The target was the U-box domain of Arabidopsis thaliana U-box domain-containing protein 54.

Target sequence: PRLEDFKCPISMEIMRDPHVAADGFTYEAEEFRKWLRSGGRTSPKTNKPLENHNLVPNHTLRIIIKDWLEKNPNY

Starting antibody Fv, numbered sequentially along each chain: VH: QVQLVQSGAEVKKPGSSVKVSCKASGGTSSNLEISWVRQAPGQGLEYLGEVDTAIDLINYNKKFKGRVTITADKSTSTAYMELSSLRSEDTAVYYCARWDTGDPPYDPPGVYWGQGTMVTVSS VL: DVVMTQSPLSLPVTLGQPASISCRSSQSLQLGHGYNYLNWFQQRPGQSPRRLIYKASDRASGVPDRFSGSGSGTDFTLKISRVEAEDVGVYYCMQIVSLEDTFGQGTKLEIK

Folding the sequences together gives this model.
């Protein structure tokens, strides 16, 4: 997987707590909640309306990112 | 309609702790997303921290060096803020603010404030 | 840390005249799809704050259209087209980009 796949589409920073939103894309959980708090109601990726505001942890991606960070400690 | 009711005013001695409660009612979510903000007499607003039960997140303003503890109880819709090792400069009105992130197709985003809790620290 | 700086800190205004408050952030508040993570709050004397503007330019529910917000990135402005007596109070900008939300110092609006 490419480094860009580890970055939150909102913050462009590597995710520590990736969660899947209603649009099927993964975001840093806190960044998606801030998006909603700021008045965001569309997908940050597609700009289409979100069906709901639920977030589900992406455990597999979290592990992959943690392993990558351990192998790249200067990042 | 979202309502936040905070616990009553407190008078405390230096070195003690205070725990302020914030009970939420109304809103469109079973989760609590609550920020804590204080205001010393004649001064501006100062962020203390927040809790977001939807993602099990608690954030703190580092300036308080671990003196602030924020918790939430979803079953009672209540958030708590405890400030320890109180000093006279901690005299302030303490506010909770609840963020309402509503569901689509949806209401505009809201933020609602409690009435404030005066905490006076004096010897 | 994101530092929010407001000017002026004191704003005497004649009734019916416009008012303008500036807010500058030490870091861009524009993330993602170009949304600006900037709120404006009003605190009337003796009251809790209330939100006037979110996303830098969108009025919150129940806020009169004489209030408007503008700006992007690091520079933001709150305008009141015609100041009314009930507008007396302190106005705060607030960023929600960082983990620690921060407020500007406040601008006290007074009728002169």
């Amino acid at each position: 997987p490419r480094l860009e796949d580890f970055k939150c589409p909102i913050s462009m920073e590597i995710m520590r707590d990736p969660h899947v939103a209603a649009d099927g894309f993964t975001y840093e959980a806190e960044e998606f909640r801030k998006w909603l708090r700021s008045g965001g109601r569309t997908s940050p990726k597609t700009n289409k309306p979100l069906e709901n505001h639920n977030l589900v942890p992406n455990h597999t991606l979290r592990i992959i990112i943690k392993d990558w960070l351990e192998k790249n400690p200067n990042y | 309609q979202v309502q936040l009711v905070q616990s009553g005013a407190e008078v405390k001695k230096p070195g003690s702790s205070v725990k302020v409660s914030c009970k939420a009612s109304g809103g469109t979510s079973s989760n609590l997303e609550i920020s804590w903000v204080r205001q010393a007499p004649g001064q501006g607003l100062e962020y203390l921290g927040e809790v977001d039960t939807a993602i099990d997140l608690i954030n703190y303003n580092k300036k308080f060096k671990g003196r602030v503890t924020i918790t939430a109880d979803k079953s009672t819709s209540t958030a708590y803020m405890e400030l320890s090792s109180l000093r006279s400069e901690d005299t302030a009105v303490y506010y909770c603010a609840r963020w309402d992130t509503g569901d689509p197709p949806y209401d505009p985003p809201g933020v609602y404030w409690g009435q404030g809790t005066m905490v006076t620290v004096s010897s | 840390d994101v530092v929010m700086t407001q000017s002026p800190l004191s704003l005497p205004v004649t009734l019916g005249q416009p008012a303008s408050i500036s807010c500058r952030s030490s870091q861009s508040l524009q993330l993602g799809h170009g949304y600006n993570y900037l709120n404006w709050f009003q605190q009337r004397p003796g009251q809790s704050p209330r939100r006037l503007i979110y996303k830098a330019s969108d009025r919150a529910s129940g806020v009169p259209d004489r209030f408007s917000g503008s700006g992007s990135g690091t520079d933001f402005t709150l305008k009141i087209s015609r100041v009314e007596a009930e507008d007396v109070g302190v106005y705060y900008c607030m960023q929600i980009v960082s983990l620690e939300d921060t407020f500007g110092q406040g601008t006290k609006l007074e009728i002169k």

All structures and binding outcomes here were predicted by computation, and none was measured.

## Mutant 1

Heavy-chain E33→M with light-chain G32→A and I96→Y was predicted to bind about as tightly as the starting design, which remained the baseline. Methionine gave up salt bridges to target R33 and R37 but still lay against R37. Alanine traded a backbone hydrogen bond with target I10 for contact with W35, and position 96 gained a backbone hydrogen bond to target K34. Gains may have offset losses.

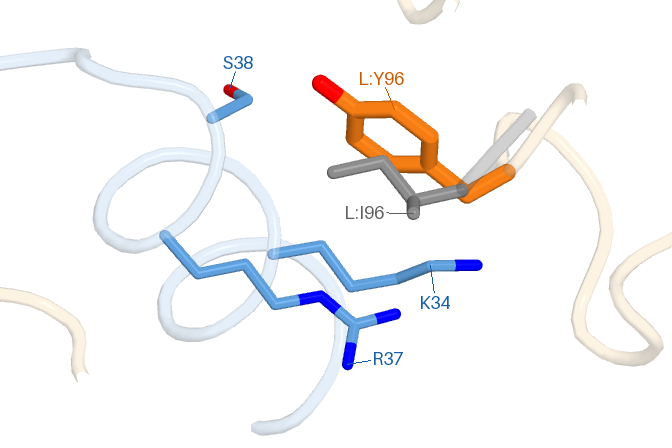
Light-chain I96→Y beside target K34, R37 and S38, with the old side chain gray, the new one orange and target residues blue. These views use one predicted model apiece and draw its polar contacts as dashes; only those that persist from model to model count as bonds in the text.

## Mutant 2

With heavy-chain P104→S, predicted binding improved, and this became the baseline. Proline had rested against the target loop from L50 to H53. Serine instead made a backbone hydrogen bond to target H53, and heavy-chain D107 gained one to target R41. Removing the rigid ring may have let CDR-H3 settle into better hydrogen-bonding geometry.

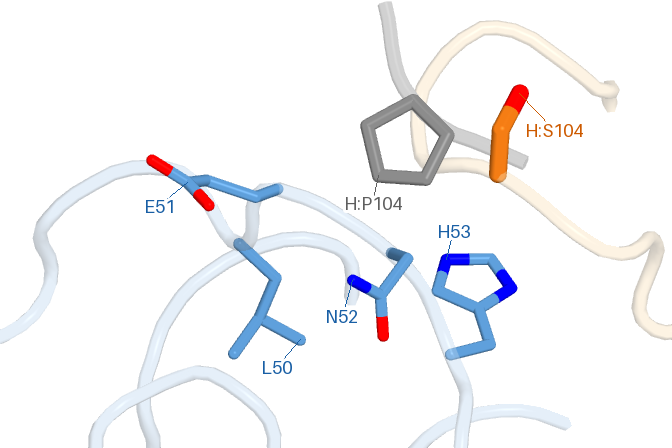
Heavy-chain P104→S with target L50, E51, N52 and H53.

## Mutant 3

Heavy-chain A54→S was modelled as affinity-preserving and was not kept. Alanine had packed against target R33, whereas serine only grazed it, suggesting that this small contact contributed little.

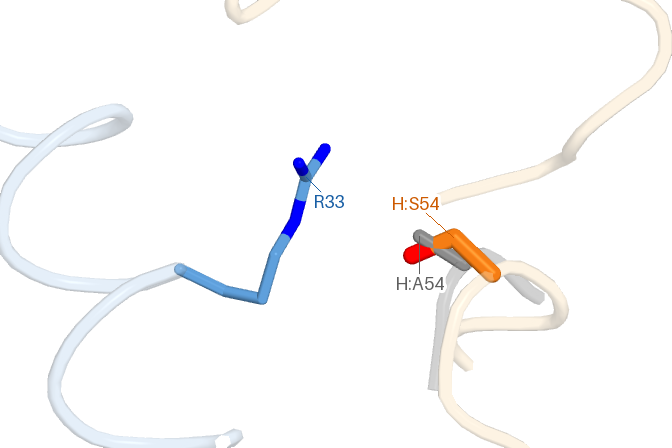
Heavy-chain A54→S with target R33.

## Mutant 4

Heavy-chain D103→S was predicted to bind much like the baseline, which stayed. The backbone-to-backbone hydrogen bond with target H53 gave way to faint contact with E51, N52 and H53. Neither that bond nor the negative charge appeared essential.

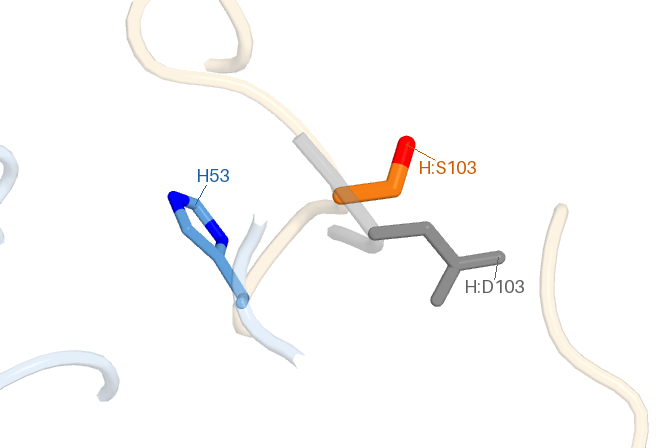
Heavy-chain D103→S with target H53.

## Mutant 5

With heavy-chain P105→M and light-chain H33→N and Y35→M, computed binding held steady, and none was kept. Heavy-chain M105 exchanged contacts with target R41 and E51 for P49 and a backbone hydrogen bond with L50. Asparagine preserved histidine's hydrogen bond to the target P44 backbone, and both light-chain replacements still touched target W35, which may explain the tolerance.

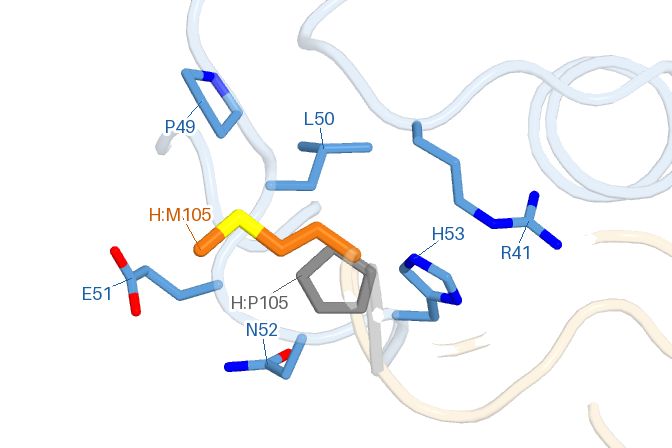
Heavy-chain P105→M with target R41 and P49 through H53.

## Mutant 6

Heavy-chain A54→I was modelled as affinity-preserving, leaving the baseline unchanged. Isoleucine leaned on target R33 as alanine had, and light-chain Y35 gained a hydrogen bond to target T42. The extra bulk apparently fitted without adding much.

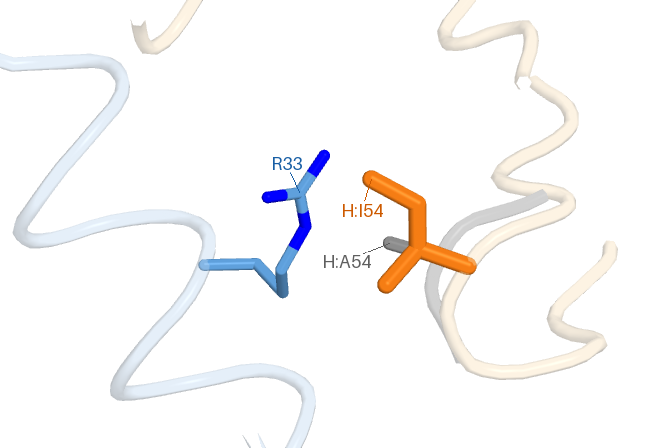
Heavy-chain A54→I with target R33.

## Mutant 7

Heavy-chain D52→E and D103→G with light-chain Y35→V was predicted to bind about as well as the baseline and was set aside. The longer acid at position 52 moved its salt bridge from target R33 to R37, perhaps an even exchange. Glycine lost the backbone hydrogen bond with target H53, while valine maintained contact with target W35.

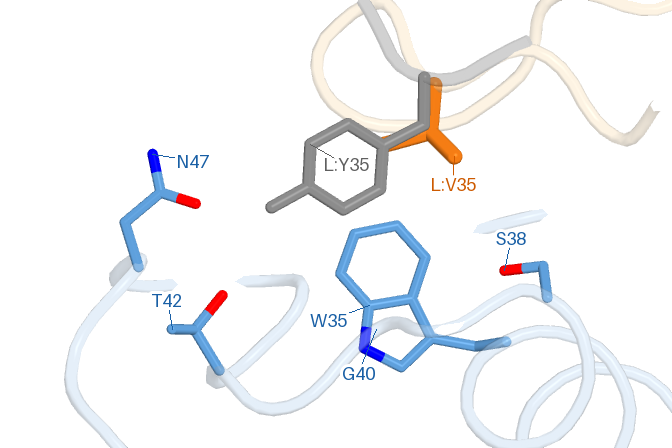
Light-chain Y35→V with target W35, S38, G40, T42 and N47.

## Mutant 8

With heavy-chain A54→R and light-chain Y37→I and L99→I, predicted binding weakened sharply, and the baseline stood. Arginine made only glancing contacts where alanine had packed on target R33. Light-chain I37 still met target S38, but light-chain I99 scarcely reached target E30. Heavy-chain I55 also lost target E30, and light-chain H33 lost target W35. A positive charge beside target R33 was a plausible cause, since isoleucine's bulk had been tolerated there, but no substitution was tested alone.

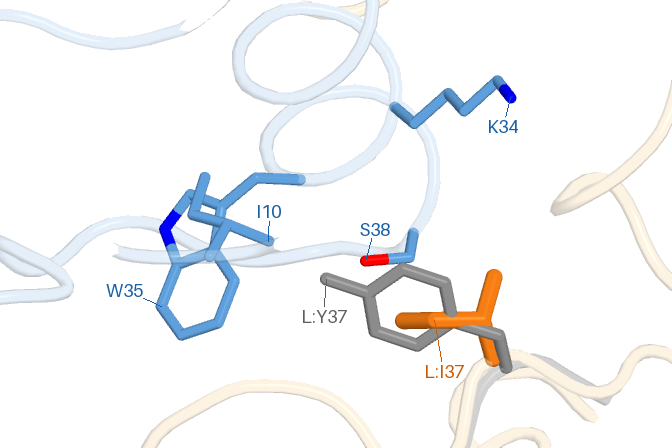
Light-chain Y37→I with target I10, K34, W35 and S38.

## Mutant 9

Heavy-chain T101→R was modelled as strongly affinity-lowering and was dropped. Threonine had hydrogen-bonded to target R33, packed against L36 and R37, and made backbone hydrogen bonds to R41 and H53. Arginine retained only the L36 and R41 contacts. A long cation probably suited this arginine-rich site poorly, even though heavy-chain E50 gained a salt bridge to target R33.

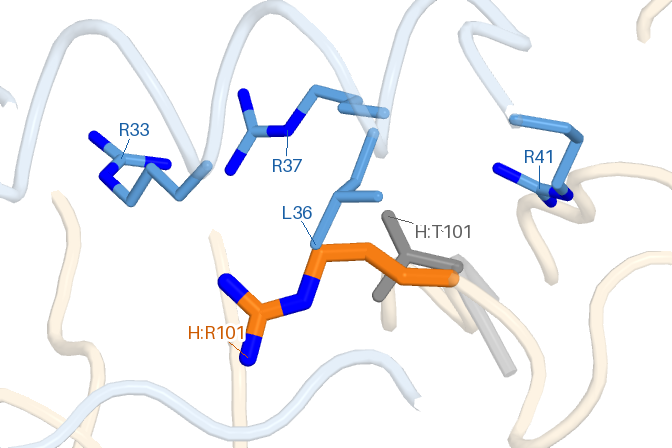
Heavy-chain T101→R with target R33, L36, R37 and R41.

## Mutant 10

Heavy-chain G102→L with light-chain H33→F and Y37→M was predicted to bind more loosely and was not kept. Leucine touched target R33 but lost glycine's backbone hydrogen bond to H53. Phenylalanine, whose ring cannot donate histidine's hydrogen bond, moved from target W35 and P44 to K45, T46 and N47. Methionine added contact with target K34, while heavy-chain T101 lost its bond to target R41. The missing hydrogen bonds may have outweighed the new packing.

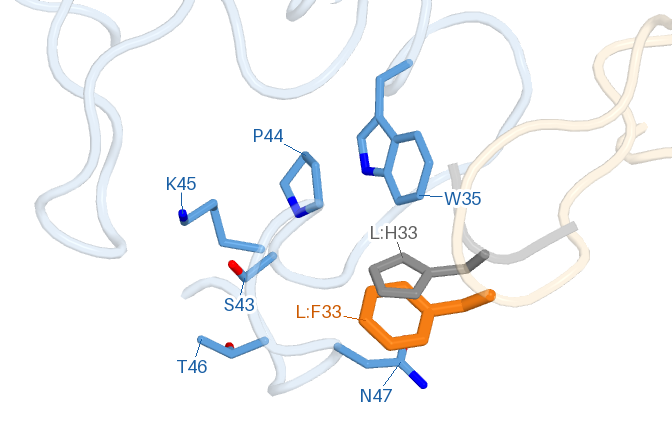
Light-chain H33→F with target W35 and S43 through N47.

## Mutant 11

With heavy-chain D103→E, computed binding held steady, and the baseline stayed. Glutamate lost the backbone hydrogen bond with target H53 and merely brushed that loop. As with serine and glycine, the side chain here seemed to matter little.

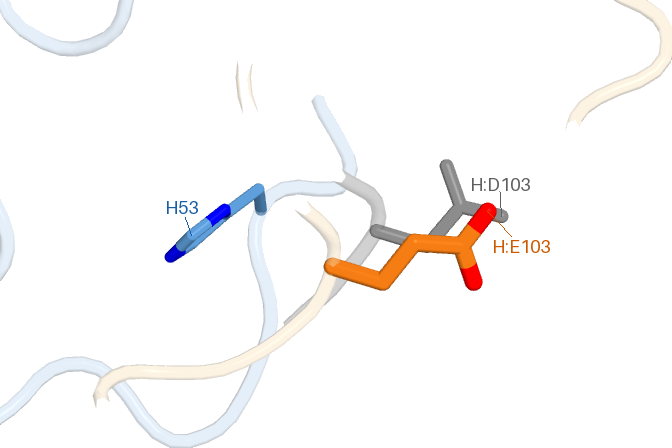
Heavy-chain D103→E with target H53.

## Mutant 12

Light-chain H33→Y was modelled as affinity-preserving and was not carried forward. Tyrosine left target W35, packed against P44 and N47, and hydrogen-bonded to the backbone of K45 instead of P44. One hold on this loop apparently replaced another.

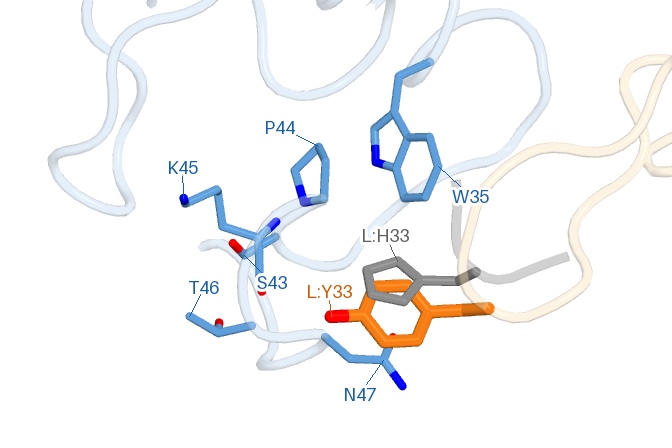
Light-chain H33→Y with target W35 and S43 through N47.

## Mutant 13

Heavy-chain I55→D was predicted to bind far more loosely and was dropped. Isoleucine had covered target A29, E30 and R33 on the helix. The mutant could not be placed reliably, so its contacts were unknown. Losing nonpolar cover and bringing an acid near target E30 were both plausible penalties.

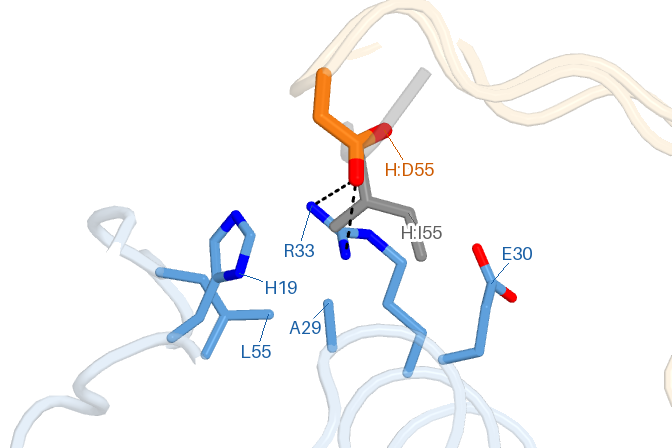
Heavy-chain I55→D with target H19, A29, E30, R33 and L55.

## Mutant 14

With heavy-chain G102→Q, predicted binding weakened, and the baseline stood. Like leucine earlier, glutamine lay against target R33 and lost the backbone hydrogen bond to H53. Heavy-chain E33, I55 and T101 also lost interactions with target R33, E30 and R41, respectively. A sizeable side chain here probably displaced its neighbours.

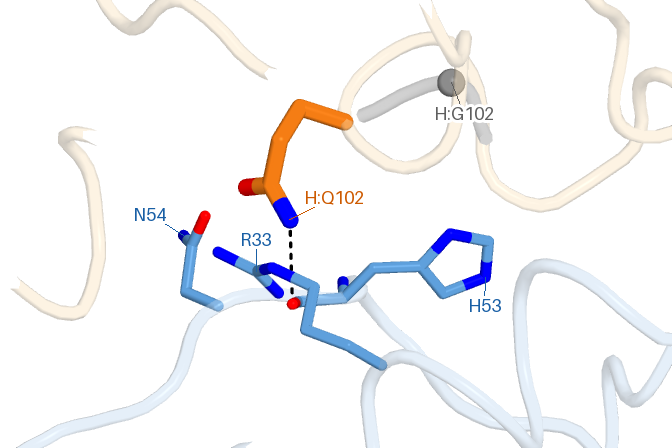
Heavy-chain G102→Q with target R33, H53 and N54.

## Mutant 15

Light-chain G32→P was modelled as affinity-enhancing and became the baseline. Glycine had hardly reached target W35, whereas proline nestled against I10, W35 and P44, and light-chain L31 also gained contact with target W35. Covering this nonpolar patch seemed to outweigh losses in CDR-L3, including the salt bridge from light-chain D101 to target R37.

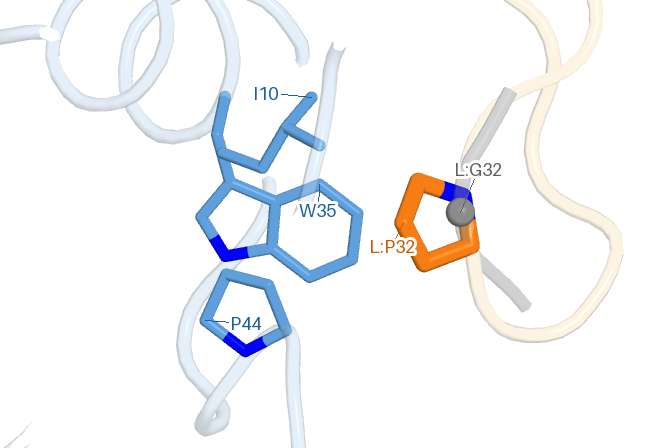
Light-chain G32→P with target I10, W35 and P44.

## Mutant 16

Heavy-chain D107→Y with light-chain P32→V and H33→L was predicted to bind more tightly, and all three were kept. Tyrosine preserved the backbone hydrogen bond to target R41, and valine preserved proline's contacts. Leucine packed against target W35, P44 and N47 without histidine's hydrogen bonds. Heavy-chain P105 gained contact with target R41, N52 and H53, while heavy-chain S104 lost its bond to H53. Better nonpolar packing or a resettled CDR-H3 may have helped, but the substitutions' effects could not be separated.

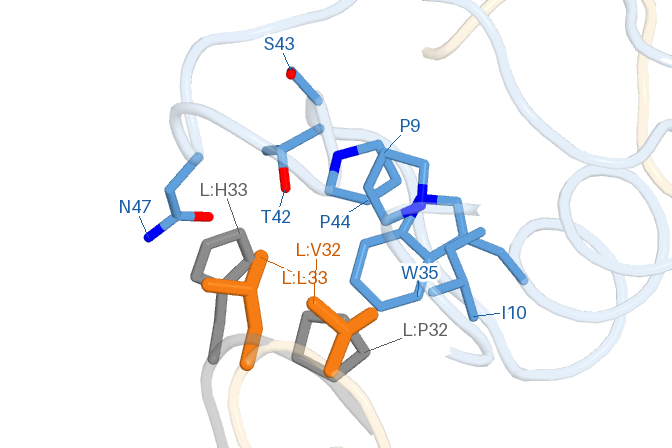
Light-chain H33→L and P32→V with target P9, I10, W35, T42, S43, P44 and N47.

## Final design

Mutant 16 was the best overall, with a confidently modelled interface and far better predicted binding than the start. Its net substitutions were heavy-chain P104→S and D107→Y and light-chain G32→V and H33→L.

Final sequence: VH: QVQLVQSGAEVKKPGSSVKVSCKASGGTSSNLEISWVRQAPGQGLEYLGEVDTAIDLINYNKKFKGRVTITADKSTSTAYMELSSLRSEDTAVYYCARWDTGDSPYYPPGVYWGQGTMVTVSS VL: DVVMTQSPLSLPVTLGQPASISCRSSQSLQLVLGYNYLNWFQQRPGQSPRRLIYKASDRASGVPDRFSGSGSGTDFTLKISRVEAEDVGVYYCMQIVSLEDTFGQGTKLEIK

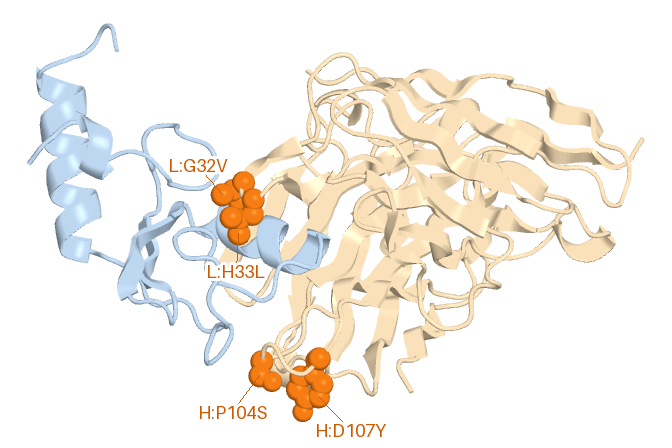
The final complex, with the target pale blue, the binder pale orange and side chains that differ from the start as orange spheres.

## What the predictions favored

Along the target helix, the predictions favored nonpolar heavy-chain I55 over target A29, E30 and R33, and small, polar heavy-chain T101 among target R33, L36 and R37. Acidic heavy-chain E33, E50 and D52 paired with target R33 and R37, although some of those bridges could be lost or moved in combined mutants.

Beside target H53, they favored glycine at heavy-chain 102 and serine over proline at 104. The target patch of I10, W35 and P44 was best covered by a compact nonpolar residue, proline or valine, at light-chain 32. Valine there, light-chain L33 and heavy-chain Y107 were supported only as a set.

Heavy-chain 103 tolerated every replacement tried, and heavy-chain 54 tolerated serine and isoleucine. The predictions argued against aspartate at heavy-chain 55, arginine at heavy-chain 101, bulk at heavy-chain 102 and, less certainly, arginine at heavy-chain 54.